Client: What does the starting design look like, and how does it sit? The target is a winged helix DNA-binding domain-containing protein from Bacillales, possibly just one domain of it, and the binder is a nanobody.

Target sequence: MSDNLLDAIDDTIHAKARLGIMSLLMVHGECDFSFLRGELGLTEGNLGNHIRVLEEAAYIQVNKTFAGRRPKTICSPTQLGLDMFHQYIEGLEKIIQMARSMKKETE

Starting nanobody: EVQLVESGGGLVQPGGSLRLSCTASGMSDDWINMGWYRQAPGNQRELAATIFKNGVLDYADSVKGRFTISRDKNTVYLQMNSLKPEDTAVYYCHLKERVDEWDSVQYWGQGTQVTVSS

Predicted complex (target, then binder):
């Protein structure tokens, strides 16, 4: 009751695209830009904007490297990014449990 | 022009300590992160430790608890304790800066050798 349920919902992660980016990074550890764009169905500009937001919050590292002569942008989560994602998931679990409790009572 | 001047590498016994420093001249107000990467022979360059502009620190799992990164203005330090033979590598100072709204640039030092004899 004294806890604000929304306090656990990290606005940096909660945006649809950024949740997708963070989720893929948690599964794969590292993802290149092309993989993220394809999996999430985002435009290049839109994905770039969301990556910038995550990098400025220090949730991810963004490094340019080369596969041969082809430039490649690699994203990986920082420890803060990992911690904040887990905290975000815990917050969602609380919401899910509340919803399940209410549904059970109305049956 | 940005220049990164590194110092502090050397030869040390396992369990020993070293402190690296790196001073960035020409650093802009729009920097993103600064720190160290390392590269052992035959391996890819990998993150060791970095500081973000907002003060967040990030460490490779292999160095957590043993390495400490810190920053004083345009100088970044890496205190390396409890050194192991697998820490043997060339350590590169790294600075990433935002050039404009969409672009960034990375700067690298020339590298300093750290050797931990077994």

Consultant: Every structure and binding effect here is a prediction, and none has been measured. Numbering is sequential along each chain, with no antibody scheme.

The nanobody covers a target helix and the adjoining strand. Ile32 in CDR1 and Lys96 and Arg98 in CDR3 meet the helix's acidic pair, Glu55 and Glu56. In CDR2, Phe52, Val56 and Asp58 lie against target Ala58, Gln61, Thr78 and Leu80, while framework Tyr37 hydrogen-bonds to target Asn63. Each round is compared with the parent sequence, the best design so far, and only favorable replacements carry forward.

Client: What does R98Y do in the opening round?

Consultant: Binder Arg98 forms a salt bridge with target Glu56 but rests against the like-charged Arg52. The replacement is computed to be neutral. Tyrosine packs on both and hydrogen-bonds to target Glu55, while binder Asp30 and Asp100 pick up target Arg52. These gains probably offset the lost salt bridge. Arg98 stays.

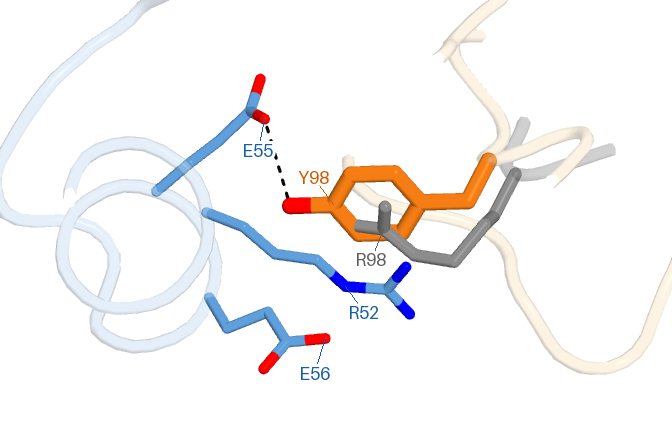
R98Y beside target Arg52, Glu55 and Glu56, with the old side chain gray, the new one orange and target residues blue. Dashes in these pictures mark polar contacts in a single prediction; the description keeps to bonds found in a majority of the models.

Client: How about F52L/D58S/Q106D?

Consultant: Binder Phe52 packs against target Ala58, Gln61 and Thr78. Asp58 touches target Thr78 and hydrogen-bonds to Gln61 and the Gln79 backbone, while binder Gln106 grazes target Asn63 and Lys64. Together the replacements are computed to be strongly unfavorable. No reliable binding arrangement emerges, and the blame cannot be divided.

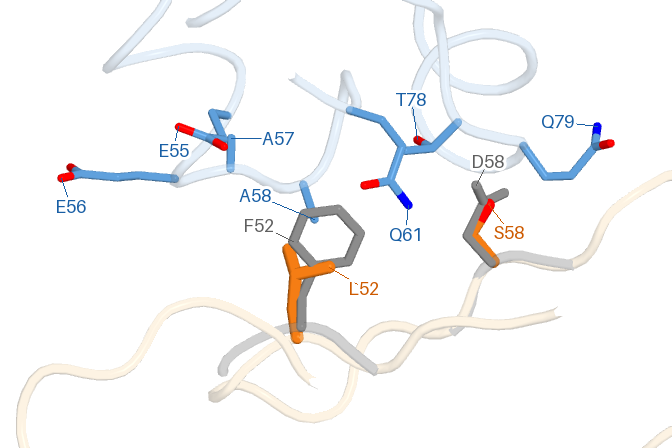
F52L/D58S overlaid on the parent pose, near target Ala58, Gln61, Thr78 and Gln79.

Client: And D58E alone?

Consultant: This lengthens the binder side chain that meets target Gln61, Thr78 and Gln79, keeping its charge. The effect is computed to be very unfavorable, and the placement becomes uncertain. An extra methylene may push the carboxylate past its partners.

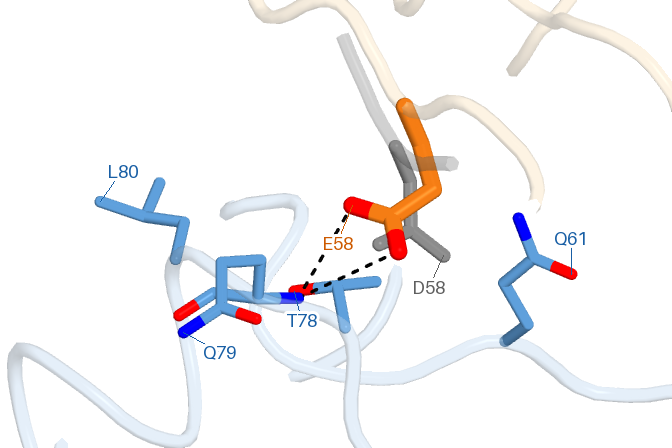
D58E near target Gln61, Thr78, Gln79 and Leu80.

Client: What happens with K96H?

Consultant: Binder Lys96 makes a salt bridge with target Glu55 and a hydrogen bond to the Val62 backbone. Histidine in this parent is computed to be highly unfavorable, with no dependable pose. Shorter and mostly uncharged, it may be unable to replace those links in these surroundings.

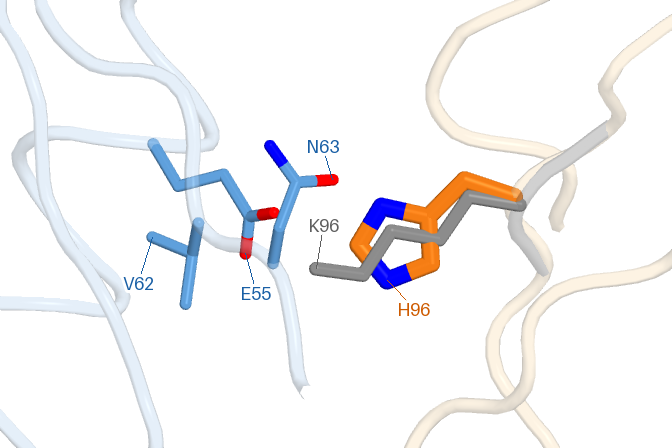
K96H overlaid on the parent pose, near target Glu55, Val62 and Asn63.

Client: What about F52Y?

Consultant: It adds a hydroxyl to the binder ring lying on target Ala58, Gln61 and Thr78. That addition is computed to be strongly unfavorable. The complex is too uncertain to read, but a snug site with no room for the hydroxyl would explain it.

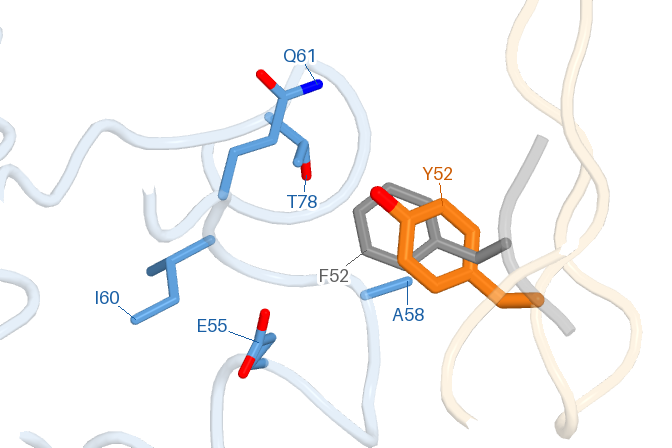
F52Y among target Glu55, Ala58, Ile60, Gln61 and Thr78.

Client: How does Q106D fare by itself?

Consultant: Binder Gln106, in CDR3, only brushes target Asn63 and Lys64. Aspartate is computed to be favorable and joins the parent sequence. It still makes little contact with target Lys64, so the likely benefit is attraction between opposite charges at a distance.

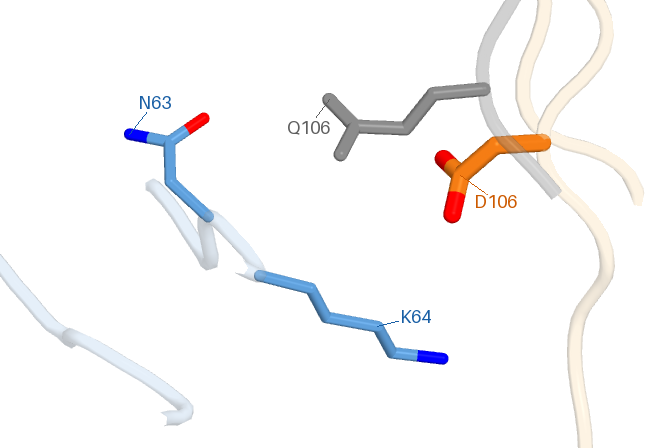
Q106D near target Asn63 and Lys64.

Client: What comes of I32Y/R98Q/S104W?

Consultant: Binder Ile32 packs on target Glu55, Arg98 pairs with target Glu56 close to Arg52, and binder Ser104 skims target Lys64. The combination is computed to be very unfavorable and yields no trustworthy pose. Two bulky rings arrive as a charge leaves, and any of these could be responsible.

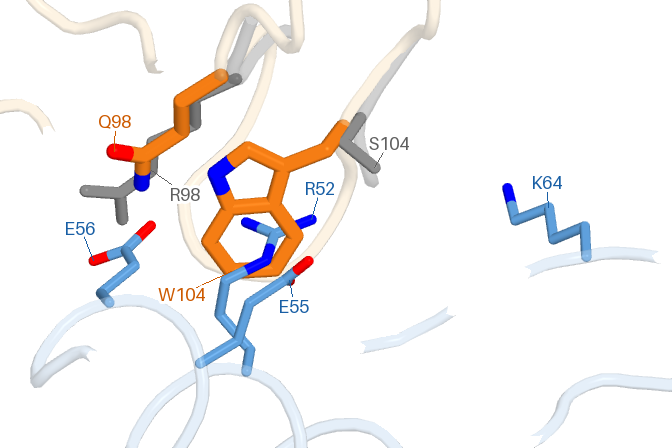
R98Q/S104W overlaid on the parent pose, near target Arg52, Glu55, Glu56 and Lys64.

Client: And D58N?

Consultant: Binder Asp58 still touches target Thr78 and bonds to Gln61 and the Gln79 backbone. Its amide counterpart is computed to be favorable, so the parent sequence takes Asn58. The Gln61 and Thr78 contacts remain, though the Gln79 bond goes. Binder Tyr37 and Thr50 now also hydrogen-bond to target Gln61, while Phe52 stops packing on it. A neutral group of the same size seems to suit this polar cluster.

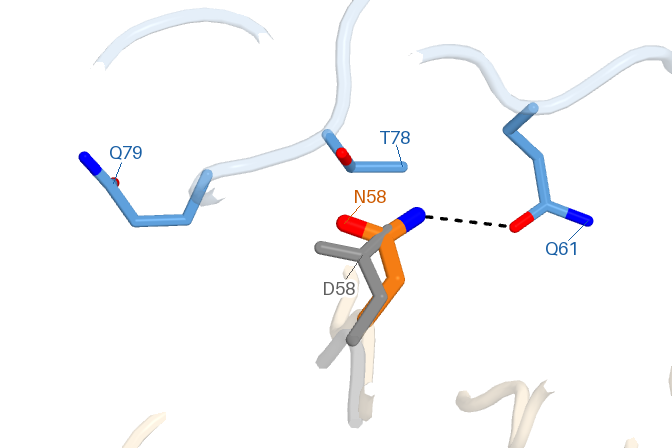
D58N beside target Gln61, Thr78 and Gln79.

Client: What does K96N do?

Consultant: Binder Lys96 packs and pairs with target Glu55 and reaches the Val62 backbone. Asparagine is computed to be strongly unfavorable. It hardly reaches either, probably being too short, and new contacts from binder Asn58, Trp102 and Ser104 do not compensate.

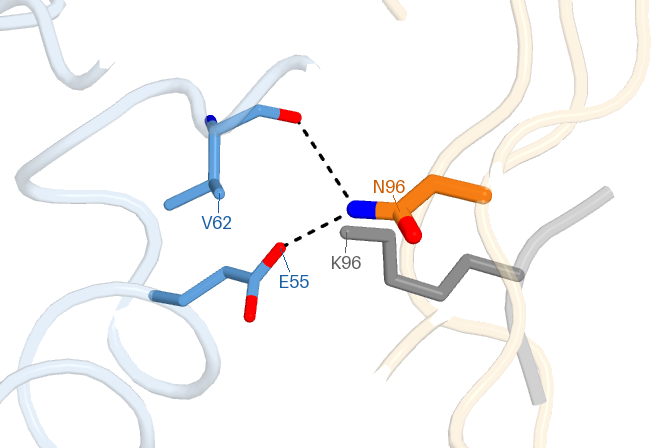
K96N near target Glu55 and Val62.

Client: How does K96H/V99I/W102D turn out?

Consultant: Binder Lys96 holds target Glu55 and Val62, and Val99 has no lasting contact. Binder Trp102 packs on target Asn49 and bonds through its own backbone to target Arg52. The trio is computed to be favorable and enters the parent sequence.

Binder His96 and Asn33 both hydrogen-bond to target Glu55. Binder Tyr37 trades target Gln61 for the backbone of Val62 and Lys64. Ile99 stays clear of the target, and Asp102 loses the packing but keeps the backbone bond, its charge perhaps suiting target Arg52. No single replacement can claim the gain, and given the earlier K96H result, histidine evidently depends on its context.

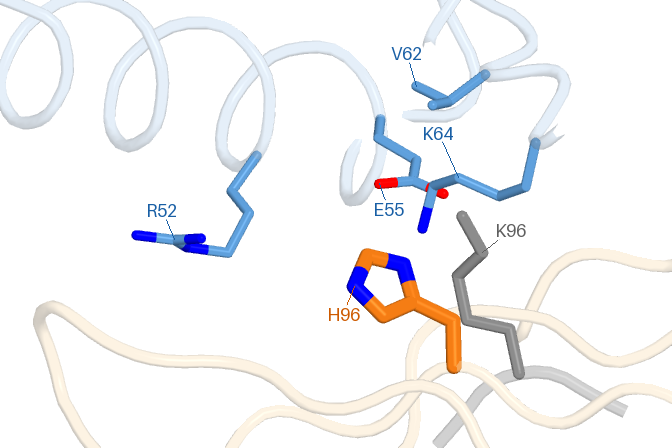
K96H with target Arg52, Glu55, Val62 and Lys64.

Client: What about N33I/N58R/E101L?

Consultant: Binder Asn33 and Asn58 hydrogen-bond to target Glu55 and Gln61 respectively, and binder Glu101 has no stable partner. This set is computed to be highly unfavorable, leaving the docking unresolved. Losing two small amides is a plausible cause, though no replacement is isolated.

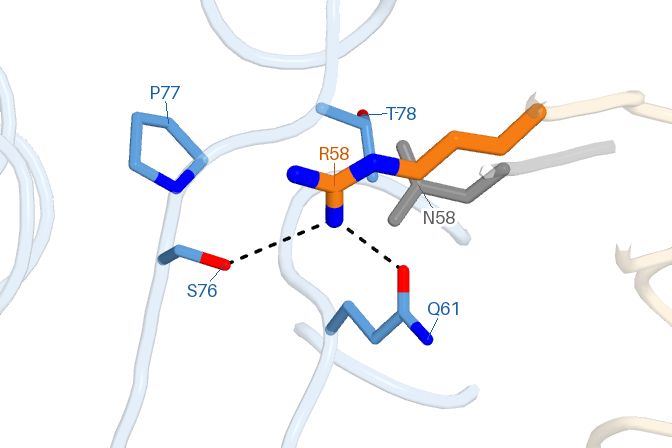
N58R near target Gln61, Ser76, Pro77 and Thr78.

Client: And H96N?

Consultant: Binder His96 hydrogen-bonds to target Glu55. Swapping it for asparagine is computed to be unfavorable. The amide only grazes target Glu55 and Lys64, again suggesting too little reach.

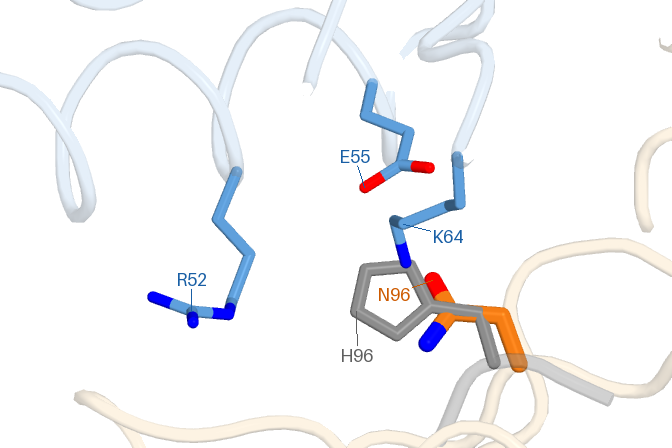
H96N near target Arg52, Glu55 and Lys64.

Client: Where does F52S lead?

Consultant: Binder Phe52 now lies on target Glu55, Ala58, Gln61 and Thr78. Serine is computed to be very unfavorable, with no credible pose. Removing the ring presumably leaves a hollow in the interface.

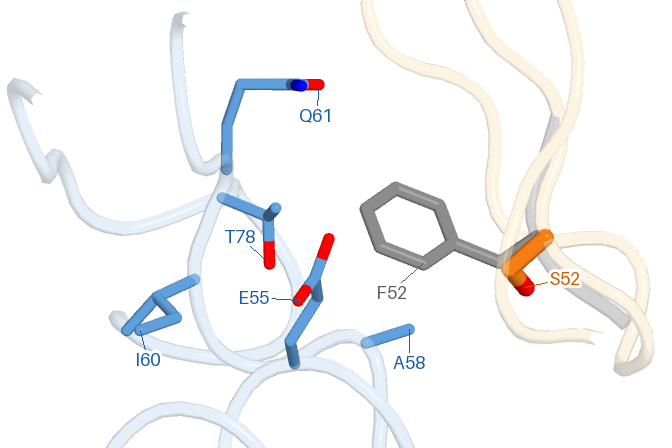
F52S overlaid on the parent pose, among target Glu55, Ala58, Ile60, Gln61 and Thr78.

Client: What is the effect of E101D?

Consultant: Binder Glu101, in CDR3, makes no consistent contact. Shortening it is computed to be neutral, so glutamate stays. Aspartate just brushes target Arg52, and with the charge preserved, length seems to matter little.

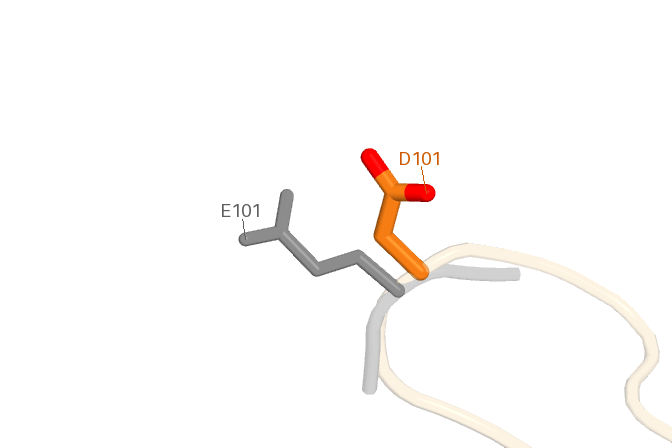
E101D, with no target residue close enough to be drawn.

Client: And H96S?

Consultant: This replaces the binder ring bonded to target Glu55. The result is computed to be strongly unfavorable. Serine scarcely touches that glutamate, probably falling short, and a new bond from the binder's Glu101 backbone to target Arg52 cannot make up for it.

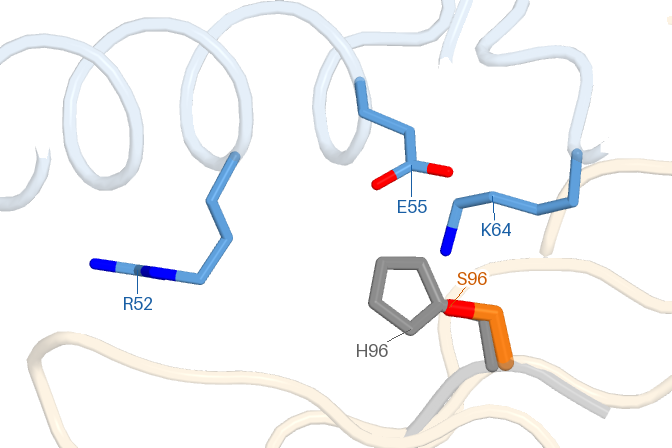
H96S near target Arg52, Glu55 and Lys64.

Client: What about H96K?

Consultant: Binder His96, bonded to target Glu55, reverts to the starting residue. In this parent, lysine is computed to be unfavorable. It regains the Glu55 salt bridge and the target Val62 backbone bond, and the binder's Glu101 backbone reaches target Arg52. However, binder Asn33 loses Glu55, and Tyr37 loses both bonds to the target backbone. Histidine apparently allows a network worth more than lysine's own contacts.

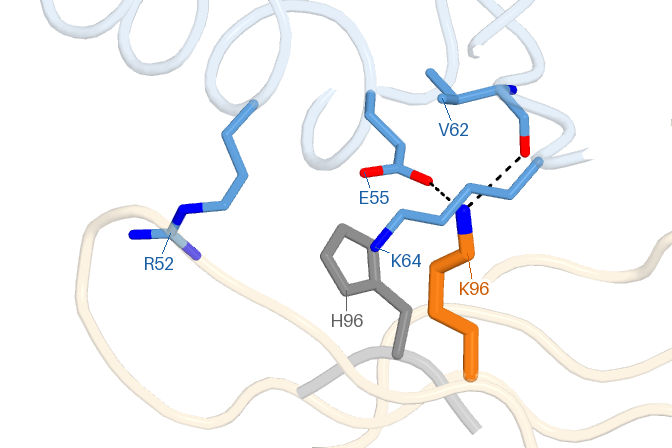
H96K among target Arg52, Glu55, Val62 and Lys64.

Client: How does T50I fare?

Consultant: Binder Thr50, in CDR2, both packs on and hydrogen-bonds to target Gln61. Isoleucine is computed to be unfavorable. It keeps only the packing, and the nanobody shifts. Despite some new contacts, binder Ile32, Asn33 and Tyr37 lose their links to target Glu56, Glu55 and Val62 respectively. The threonine hydroxyl likely helps hold the alignment.

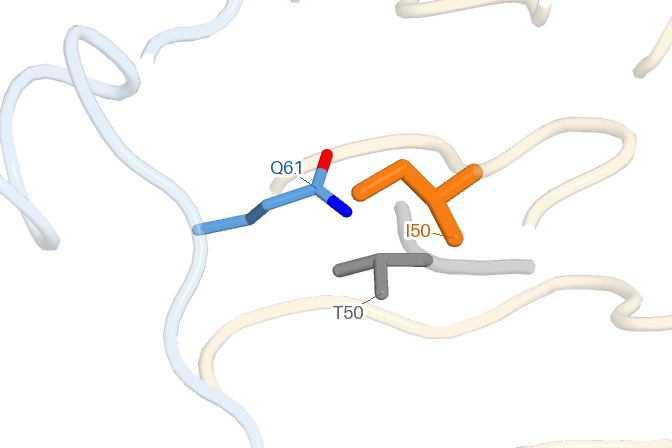
T50I beside target Gln61.

Client: And I32N?

Consultant: Binder Ile32 rests on target Glu55 and Glu56. The polar replacement is computed to be unfavorable. Asparagine makes only glancing contact with Glu56, and binder Phe52 comes off Glu55. The glutamates' carbon stems seem to suit a nonpolar neighbor.

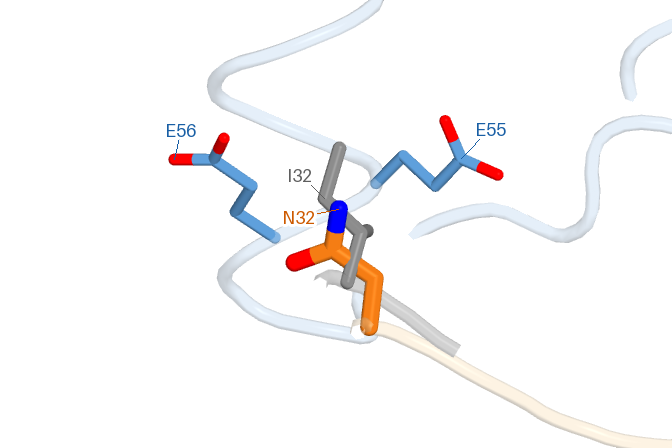
I32N near target Glu55 and Glu56.

Client: What does I32L/N58F/D103A do?

Consultant: Binder Ile32 covers those two glutamates, Asn58 bonds to target Gln61, and binder Asp103 lightly touches target Arg52. Changing all three is computed to be highly unfavorable, and no clear pose remains. Phenylalanine cannot supply the Gln61 bond, but its share of the loss is unknown.

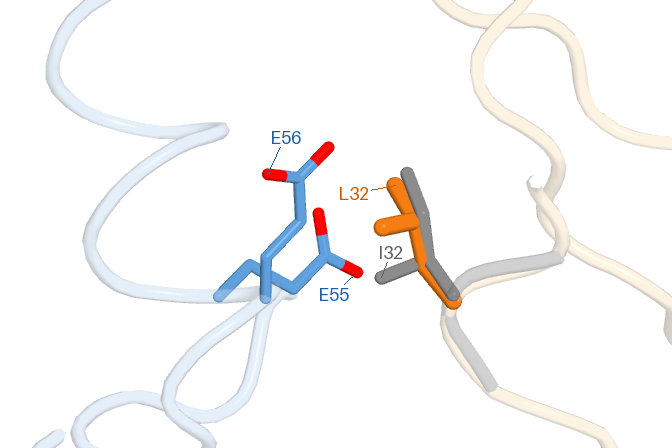
I32L overlaid on the parent pose, near target Glu55 and Glu56.

Client: Which design is best overall?

Consultant: The one carrying D58N/K96H/V99I/W102D/Q106D. Its interface is confidently modelled, and together these replacements are computed to be strongly favorable against the start.

Final nanobody: EVQLVESGGGLVQPGGSLRLSCTASGMSDDWINMGWYRQAPGNQRELAATIFKNGVLNYADSVKGRFTISRDKNTVYLQMNSLKPEDTAVYYCHLHERIDEDDSVDYWGQGTQVTVSS

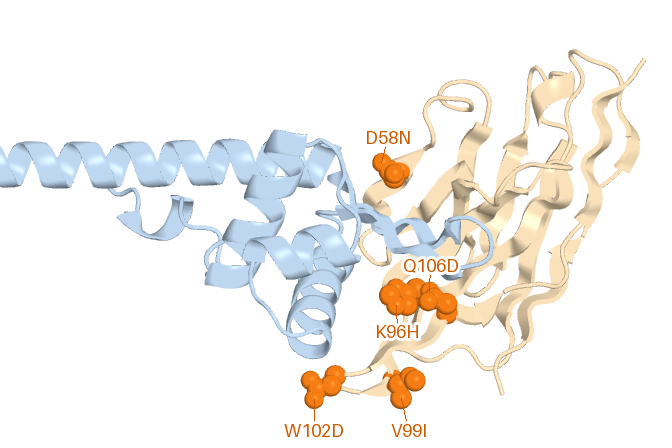
The final complex, with the target pale blue, the binder pale orange and side chains that differ from the start as orange spheres.

Client: So what does this target want from a binder?

Consultant: At the target's acidic pair, the predictions favor nonpolar packing from binder Ile32 and hydrogen bonds to Glu55 from binder Asn33 and His96. Histidine is preferred only in the later background, with Ile99 and Asp102 present. Binder Arg98 pairs with target Glu56, although tyrosine does about as well in the starting design.

Around target Ala58, Gln61 and Thr78, they favor phenylalanine at binder position 52, with small, neutral hydrogen-bonding residues at 50 and 58. Along the strand, binder Tyr37, Gln44 and Arg45 bond to the target backbone, and Trp108 packs on target Lys64. That lysine favors an acidic partner, and forms a salt bridge with binder Asp106 in the final model.

On the binder, the predictions argue against tyrosine or serine at 52, glutamate at 58, isoleucine at 50, asparagine at 32, and short side chains at 96.